A leucine on one of the target's helices offers a binder a small greasy foothold, with arginines, a lysine and acidic side chains all around it. The target is a DNA2/NAM7 helicase-like C-terminal domain-containing protein from Desulfobacterales, and the sequence shown may be just one domain of it. Nothing here has been measured: every structure and every outcome is a computed prediction.

The target sequence: MCERSDEAEGRSALESGLIDKILDPEKPVVLVLTDHQGCHQESEIEAEIMAQLAFRLMIDFELSANRLALISPHRAQNNAITKRLSELLEDKEAHLPLIDTVERVQGAERDVILFAFTTSDPDHTASEFLNNPNRFNVAITRARHKLIVIGSKAFFSTIPDTEKALQANRCFKEFLRYCREIDSVFLWKDRIL

The starting binder, a helical miniprotein of 63 residues: MSEEERRELDEKIELLHGIMRDMEGSEEYLIGLIMRALSVLGADVDRLSEEERREIYRRVMRR

The two are predicted to dock like this:
């Protein structure tokens, strides 16, 4: 792990500290929680988180692009991630990792997978897509070494109001509990101090 | 209630334990959420006494 210069100690050190904890090689499963309001704004913040983590994995941890996948539910979100990651990378890296839906990672393992629950869809479609244990199980079986899940506190605290959704939802609550038990839950602040 | 109904209720309580055991709130609030969730799962919650509802709450919220 590369050491950072102390010249940007204030803002950069705080950001690096949280990202270093999230990307700790000794933590194979990590949950990153956001606490933003509004579906559209939460989508923008999740794209930033995905891009920042991917950038640090590729540049500071020297992870090859073909060993990394970023999974989110919609093409518009995946385009936002791609744009932001490209901006961060500039000309430092010629190759982008896979940035696509879970169906595109099926049949291919990656060393590290970033999986985001994005909530830009209408409620009924978003609920079926977000609250889908099969898609989640595909993601967790594709990560060889590390899985990072990004989702809102609202998603993980919601009690769905249909029988199908309730039965499907248990796995996400169990995932949160597991991550808490292994001290692997981190809150992402979107404020610059 | 029949043994089958009791068995089905017990299964629903275990499902809700897995979903809700870490939730925070007053007992009254959480009992309300649990009863709504049980009703969604097909339980006849209107048959339950206040004491039965509190017992279900204790089972769902157990450590």
């Amino acid at each position: 792990m590369c050491e950072r210069s102390d010249e940007a100690e204030g803002r950069s050190a705080l950001e690096s500290g949280l990202i270093d904890k999230i990307l700790d090689p000794e933590k194979p499963v990590v949950l990153v929680l956001t606490d933003h309001q509004g579906c559209h704004q939460e989508s923008e913040i999740e794209a930033e988180i995905m891009a920042q983590l991917a950038f640090r994995l590729m540049i500071d941890f020297e992870l090859s692009a073909n060993r990394l996948a970023l999974i989110s539910p919609h093409r518009a979100q995946n385009n936002a991630i791609t744009k932001r990651l490209s901006e961060l990378l500039e000309d430092k890296e010629a190759h982008l990792p896979l940035i696509d839906t879970v169906e595109r990672v099926q049949g291919a393992e990656r060393d590290v997978i970033l999986f985001a629950f994005t909530t830009s869809d209408p409620d009924h479609t978003a609920s079926e897509f977000l609250n889908n244990p099969n898609r989640f199980n595909v993601a967790i079986t594709r990560a060889r070494h590390k899985l990072i899940v990004i989702g809102s506190k609202a998603f993980f605290s919601t009690i769905p109001d249909t029988e199908k959704a309730l039965q499907a939802n248990r796995c996400f609550k169990e995932f949160l509990r597991y991550c808490r038990e292994i001290d692997s839950v981190f809150l992402w602040k979107d404020r610059i101090l | 209630m029949s043994e089958e109904e009791r068995r089905e209720l017990d299964e629903k309580i275990e499902l809700l334990h897995g979903i809700m055991r870490d939730m925070e709130g007053s007992e009254e609030y959480l009992i309300g959420l649990i009863m709504r969730a049980l009703s969604v799962l097909g339980a006849d919650v209107d048959r339950l006494s206040e004491e039965e509802r509190r017992e279900i709450y204790r089972r769902v919220m157990r450590r």

That leucine is the target's L166. The binder's first helix lays L15, I19 and R21 against the site, the following loop adds D22 and M23, and the second helix brings V40 and L41. Each design is compared with the parent sequence, meaning the best one so far, and every swap is made in the binder.

Problem: What does R21->H, late in the first helix, do to the starting binder?

Solution: It is predicted to bind worse. The binder's R21 rests against the target's R177, putting like charges close together, so a mostly neutral histidine might look like a relief. Yet the variant has no reliable placement on the target. Arginines can stack despite their charge, and that contact may be worth more than the repulsion costs. The starting binder remains the parent sequence.

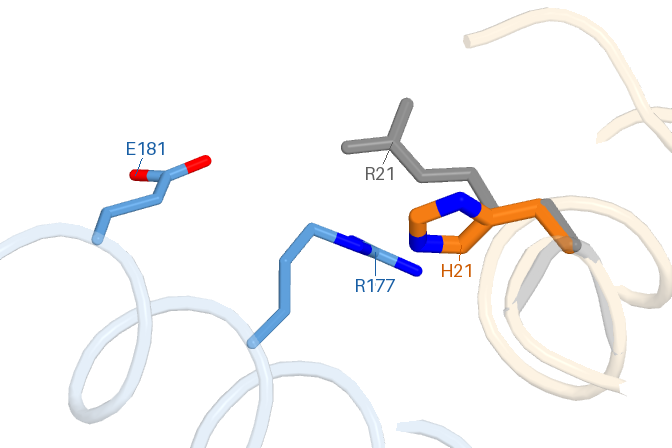
R21->H near the target's R177 and E181, with the old side chain in gray, the new one in orange and target residues in blue. Only one of the repeated predictions is pictured each time, with dashes for its possible hydrogen bonds; the text goes by what most predictions agree on, which may be fewer bonds.

Problem: How does I19->V + M20->L + D22->Y fare, spanning the end of that helix and the loop?

Solution: The modelled interaction gets weaker. In the parent sequence, I19 lies against the target's L166, R170 and K173, M20 grazes I159, and D22 forms a salt bridge with R177. Valine is a carbon shorter than isoleucine, and tyrosine cannot supply aspartate's charge. Either could matter, but the swaps come together and the binding mode is uncertain, so none can be singled out. All are dropped.

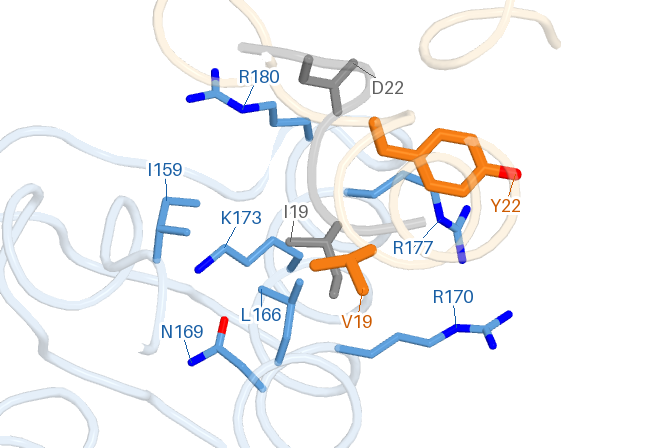
I19->V and D22->Y, with target residues including L166, R170, K173 and R177.

Problem: Suppose the only change is I19->L. What follows?

Solution: This design is predicted to bind worse, and is set aside. Leucine is as large and as greasy as isoleucine, but branches one carbon farther from the backbone. With no convincing complex to inspect, we can only infer that the surface formed by the target's L166 and the long stems of R170 and K173 is sensitive to shape.

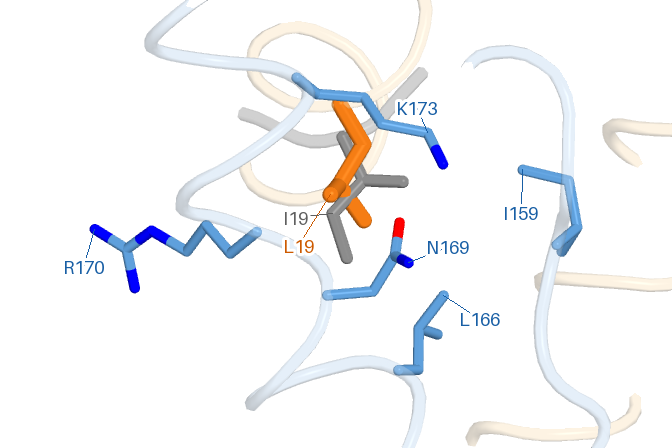
I19->L among the target's L166, R170 and K173.

Problem: And what of a charge at the same position, I19->E?

Solution: A weaker modelled interaction results, so I19 stays. The target's R170 and K173 might seem natural partners for glutamate, but their charges sit at the tips of long hydrocarbon chains. Isoleucine probably uses those chains, along with L166, as a nonpolar surface on which a carboxylate would be costly to bury. No dependable pose emerges to confirm this.

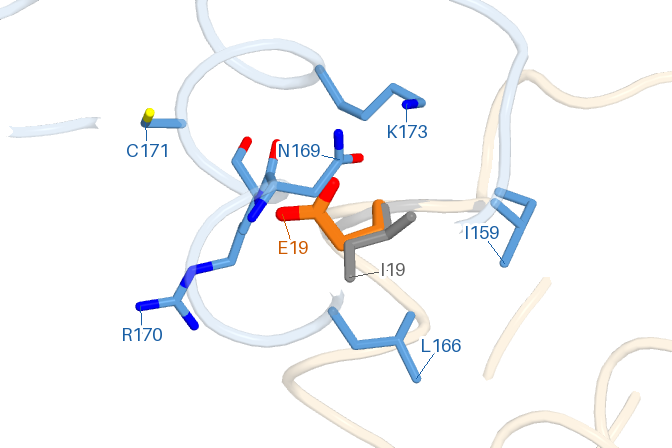
I19->E overlaid on the parent sequence's pose, beside the target's L166, R170 and K173.

Problem: What happens with H17->D + V40->A, one swap in each of the first two helices?

Solution: The pair is predicted to bind worse and is not kept. The binder's H17 only brushes the target's R177, whereas V40 sits against D161, T162 and L166. Alanine would leave less side chain to cover that patch, and any attraction between the new aspartate and R177 does not rescue the design. The variant's position is unresolved, and the two effects cannot be separated.

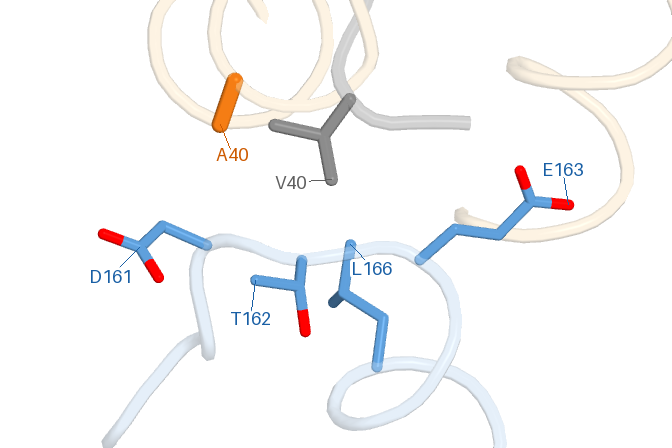
V40->A facing the target's D161, T162, E163 and L166.

Problem: Where does L15->K + V40->I + L41->Q lead?

Solution: To a weaker modelled interaction, leaving the parent sequence unchanged. The binder's L15 normally leans on the target's Q167 and R170, and L41 on E163 and L166. Lysine would bring positive charge toward R170, glutamine would put a polar amide against L166, and isoleucine would enlarge the neighbouring contact at position 40. Without a trustworthy pose, this mixture says little about any one swap.

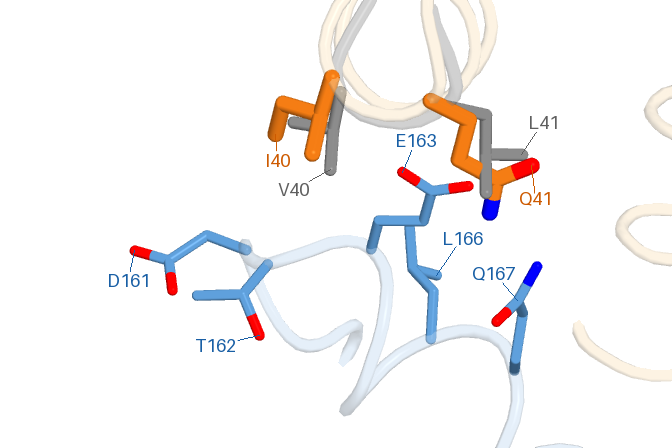
V40->I and L41->Q superimposed on the parent sequence's pose, with the target's D161, T162, E163, L166 and Q167.

Problem: How about L15->E + I19->L + A37->V?

Solution: It is predicted to bind worse, and none of the swaps goes forward. Glutamate at position 15 could in principle pair with the target's R170, and valine could extend the faint contact that the binder's A37 makes with L166. The design finds no settled position, however. It includes I19->L, already unfavorable alone, so we cannot convict the other two.

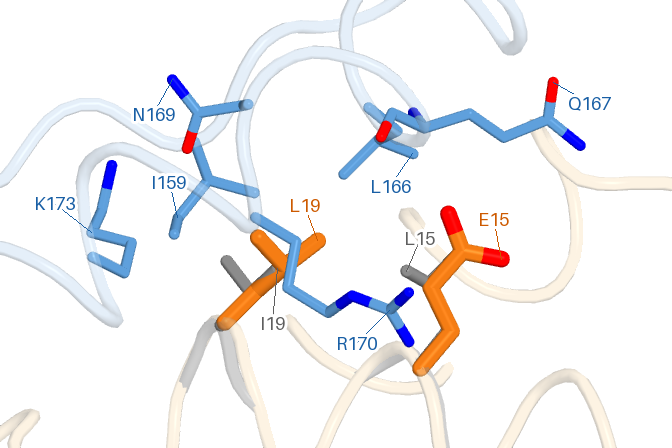
L15->E and I19->L laid over the parent sequence's pose, near the target's L166, Q167, R170 and K173.

Problem: What comes of M20->F + V40->I, in the first and second helices?

Solution: The modelled interaction gets stronger. Where methionine only skimmed the target's I159, the phenylalanine ring rests firmly on it. I40 keeps valine's partners, D161, T162 and L166, with one more carbon to offer them. Fuller nonpolar contact is the likely reason, though the credit belongs to the pair. The gain comes despite the loss of a backbone hydrogen bond between the binder's G18 and the target's R177. This design becomes the parent sequence.

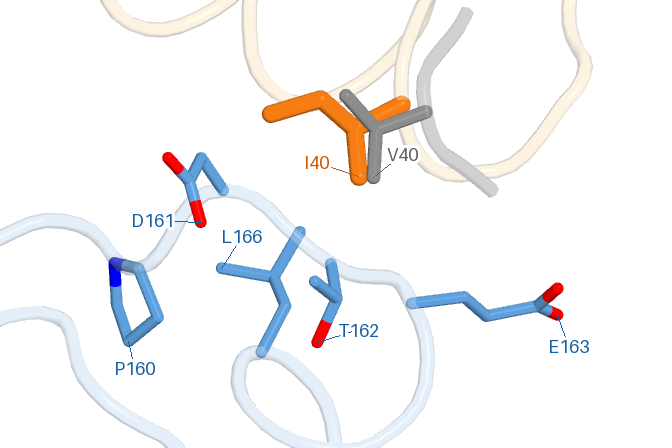
V40->I beside the target's D161, T162, E163 and L166.

Problem: With F20 and I40 in place, what does L15->R + D22->Q do?

Solution: The design is predicted to bind far worse and is discarded. Arginine would replace the leucine lying on the target's Q167 and R170, setting positive charge beside positive charge. Glutamine removes the acid next to R177, although in this parent sequence D22 touches that arginine without a salt bridge. Both changes make the binder more positive opposite a basic surface, a plausible cause that the uncertain structure cannot verify.

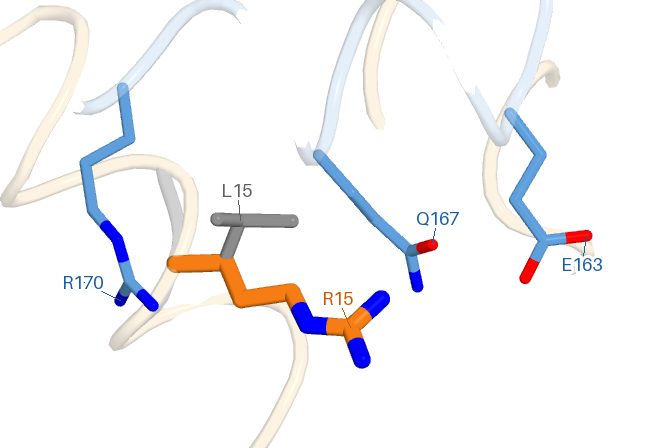
L15->R placed on the parent sequence's pose, near the target's E163, Q167 and R170.

Problem: What should we expect from R21->Y + R36->K + I40->L?

Solution: The modelled interaction gets much weaker, with no reliable docking, and the parent sequence stands. Tyrosine replaces the arginine lying along the target's R177, while lysine preserves the charge of a residue that hardly reaches D161. Leucine shifts the branch point of the side chain covering D161, T162 and L166. The result agrees with the earlier cost of replacing R21, but a poorer fit at position 40 could also contribute.

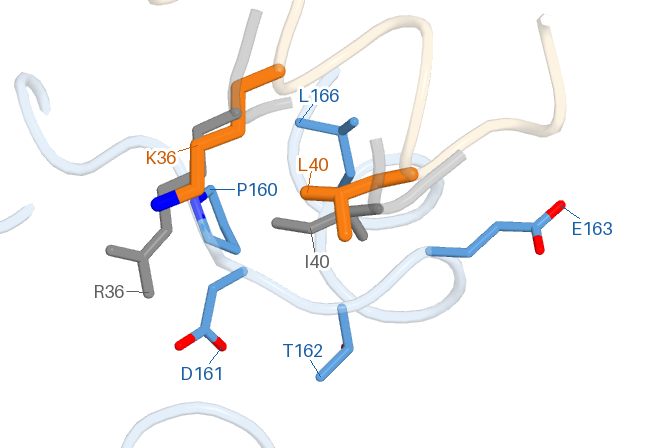
I40->L and R36->K, with the target's stretch from P160 to E163 and its L166.

Problem: How does the binder respond to I19->V + I40->Y?

Solution: It is predicted to bind much worse, so both isoleucines are retained. Each meets the target's L166, and this design trims one while giving the other a large aromatic ring. A gap at position 19 or crowding against D161 and T162 would each make sense, but the variant cannot be placed well enough to tell.

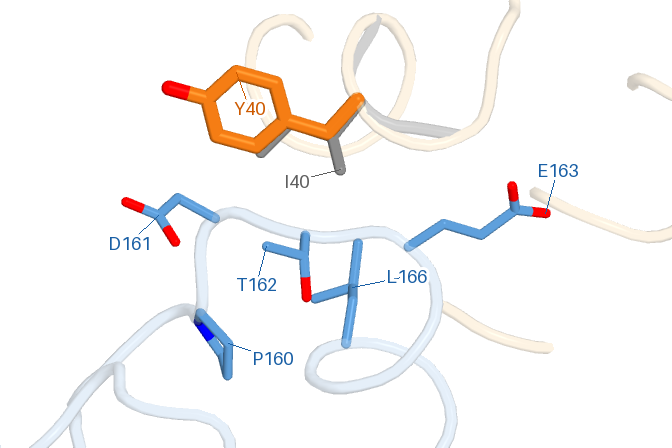
I40->Y overlaid on the parent sequence's pose, by the target's D161, T162, E163 and L166.

Problem: What is the effect of L15->Y alone, in the first helix?

Solution: A far weaker modelled interaction, with no clear binding mode. A tyrosine ring can lie favorably against an arginine, but here it may be too bulky or too rigid for the place leucine occupies against the target's Q167 and R170. Every design that replaces L15 so far has lost ground, and this one isolates the position. Leucine stays.

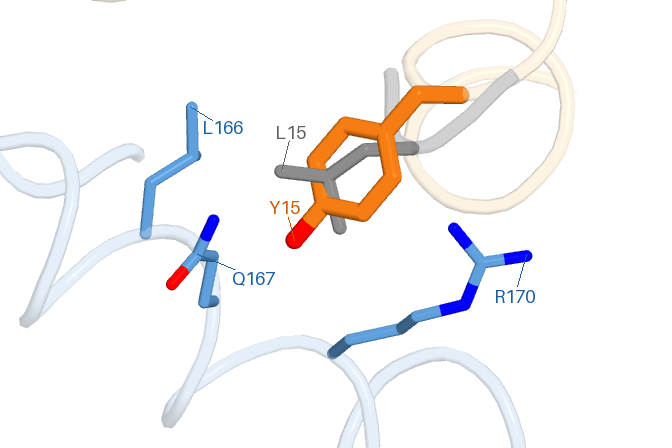
L15->Y next to the target's L166, Q167 and R170.

Problem: What happens when D10->N + M23->Q + V60->M changes the first helix, the loop and the third helix?

Solution: This combination is predicted to bind far worse and is not adopted. Of the three original residues, only M23 keeps steady contact with the target, at I159. It is tempting to blame the polar glutamine, but D10 and V60 could matter through the binder's own fold. The pose is uncertain, and the contacts do not settle the question.

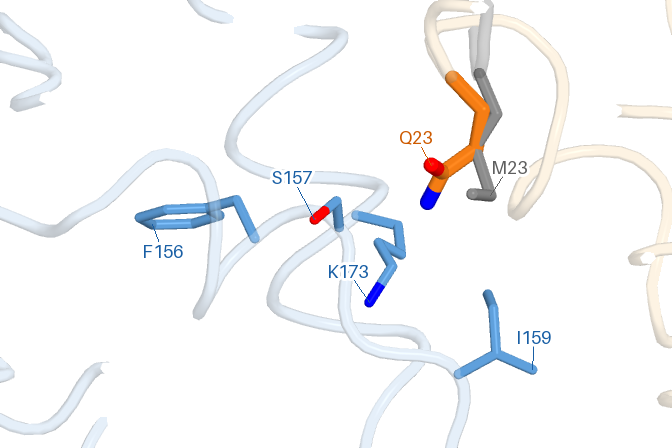
M23->Q with the target's F156, S157, I159 and K173.

Problem: What does M23->Q do by itself?

Solution: It is predicted to bind better. In place of methionine's nonpolar contact with the target's I159, glutamine makes a hydrogen bond to the backbone of S157. Exposed loop backbone is a good partner for an amide on a long side chain. Elsewhere, the binder's G18 regains its bond to R177, and I40 now also reaches the target's E163. The previous loss therefore seems to require D10->N, V60->M or both, for reasons the contacts do not reveal. Q23 joins the parent sequence.

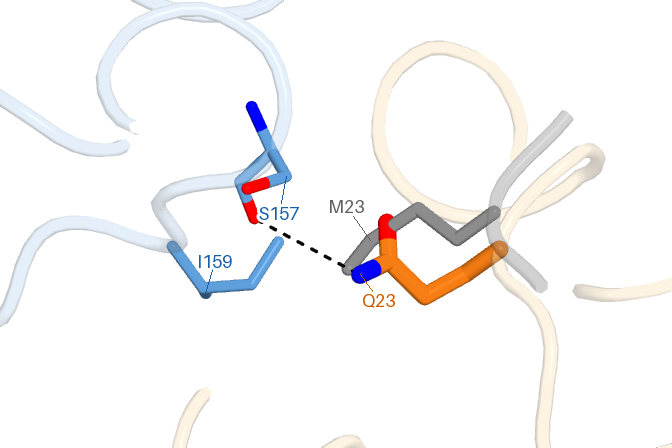
M23->Q alongside the target's S157 and I159.

Problem: What results from A37->S + R54->K + M61->K, in the second and third helices?

Solution: The modelled interaction gets stronger, and all three swaps are kept. Alanine at position 37 scarcely met the target's L166, while the slightly larger serine sits against it. Positions 54 and 61 have no lasting contact with the target before or after, so any effect of the lysines is presumably indirect. Serine provides the visible change at the interface, but is never tested alone.

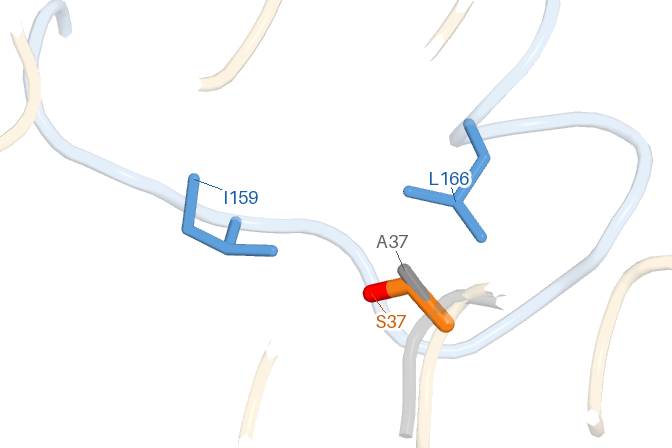
A37->S near the target's I159 and L166.

That design is the best overall. It carries M20->F + M23->Q + A37->S + V40->I + R54->K + M61->K, has a confidently modelled interface, and is predicted to bind far better than the starting binder.

Its sequence: MSEEERRELDEKIELLHGIFRDQEGSEEYLIGLIMRSLSILGADVDRLSEEERKEIYRRVKRR

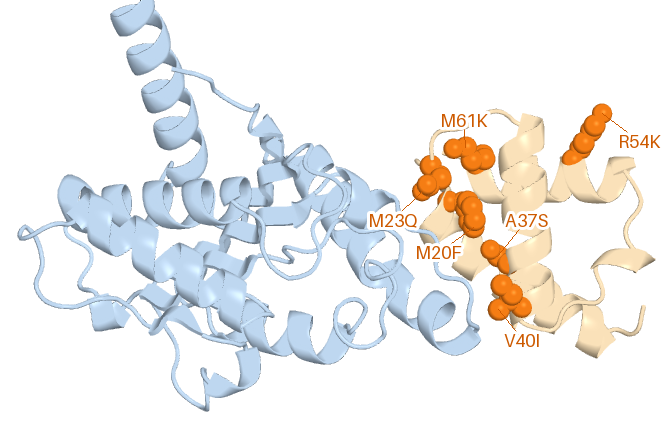
The whole final complex, with the target in pale blue, the binder in pale orange and side chains that differ from the start as orange spheres.

For this target, the predictions favor surrounding its L166 with closely fitted side chains: the binder's I19, I40 and L41, with a small serine at 37. They favor leucine at 15 against the target's Q167 and R170, and phenylalanine at 20 on I159, though F20, I40 and S37 are each supported only in combination. The edges take polar partners. Glutamine at 23 bonds to the backbone of the target's S157, while R177 is met by the binder's G18 backbone, a salt bridge from D22 and, despite the like charge, R21.

The predictions most directly discourage leucine or glutamate at 19, tyrosine at 15 and histidine at 21. With less certainty, they also argue against charge at 15, against losing the acid at 22, and against alanine, leucine or tyrosine at 40. Even beside the target's charged residues, they favor a well-shaped nonpolar side chain at the centre of the interface.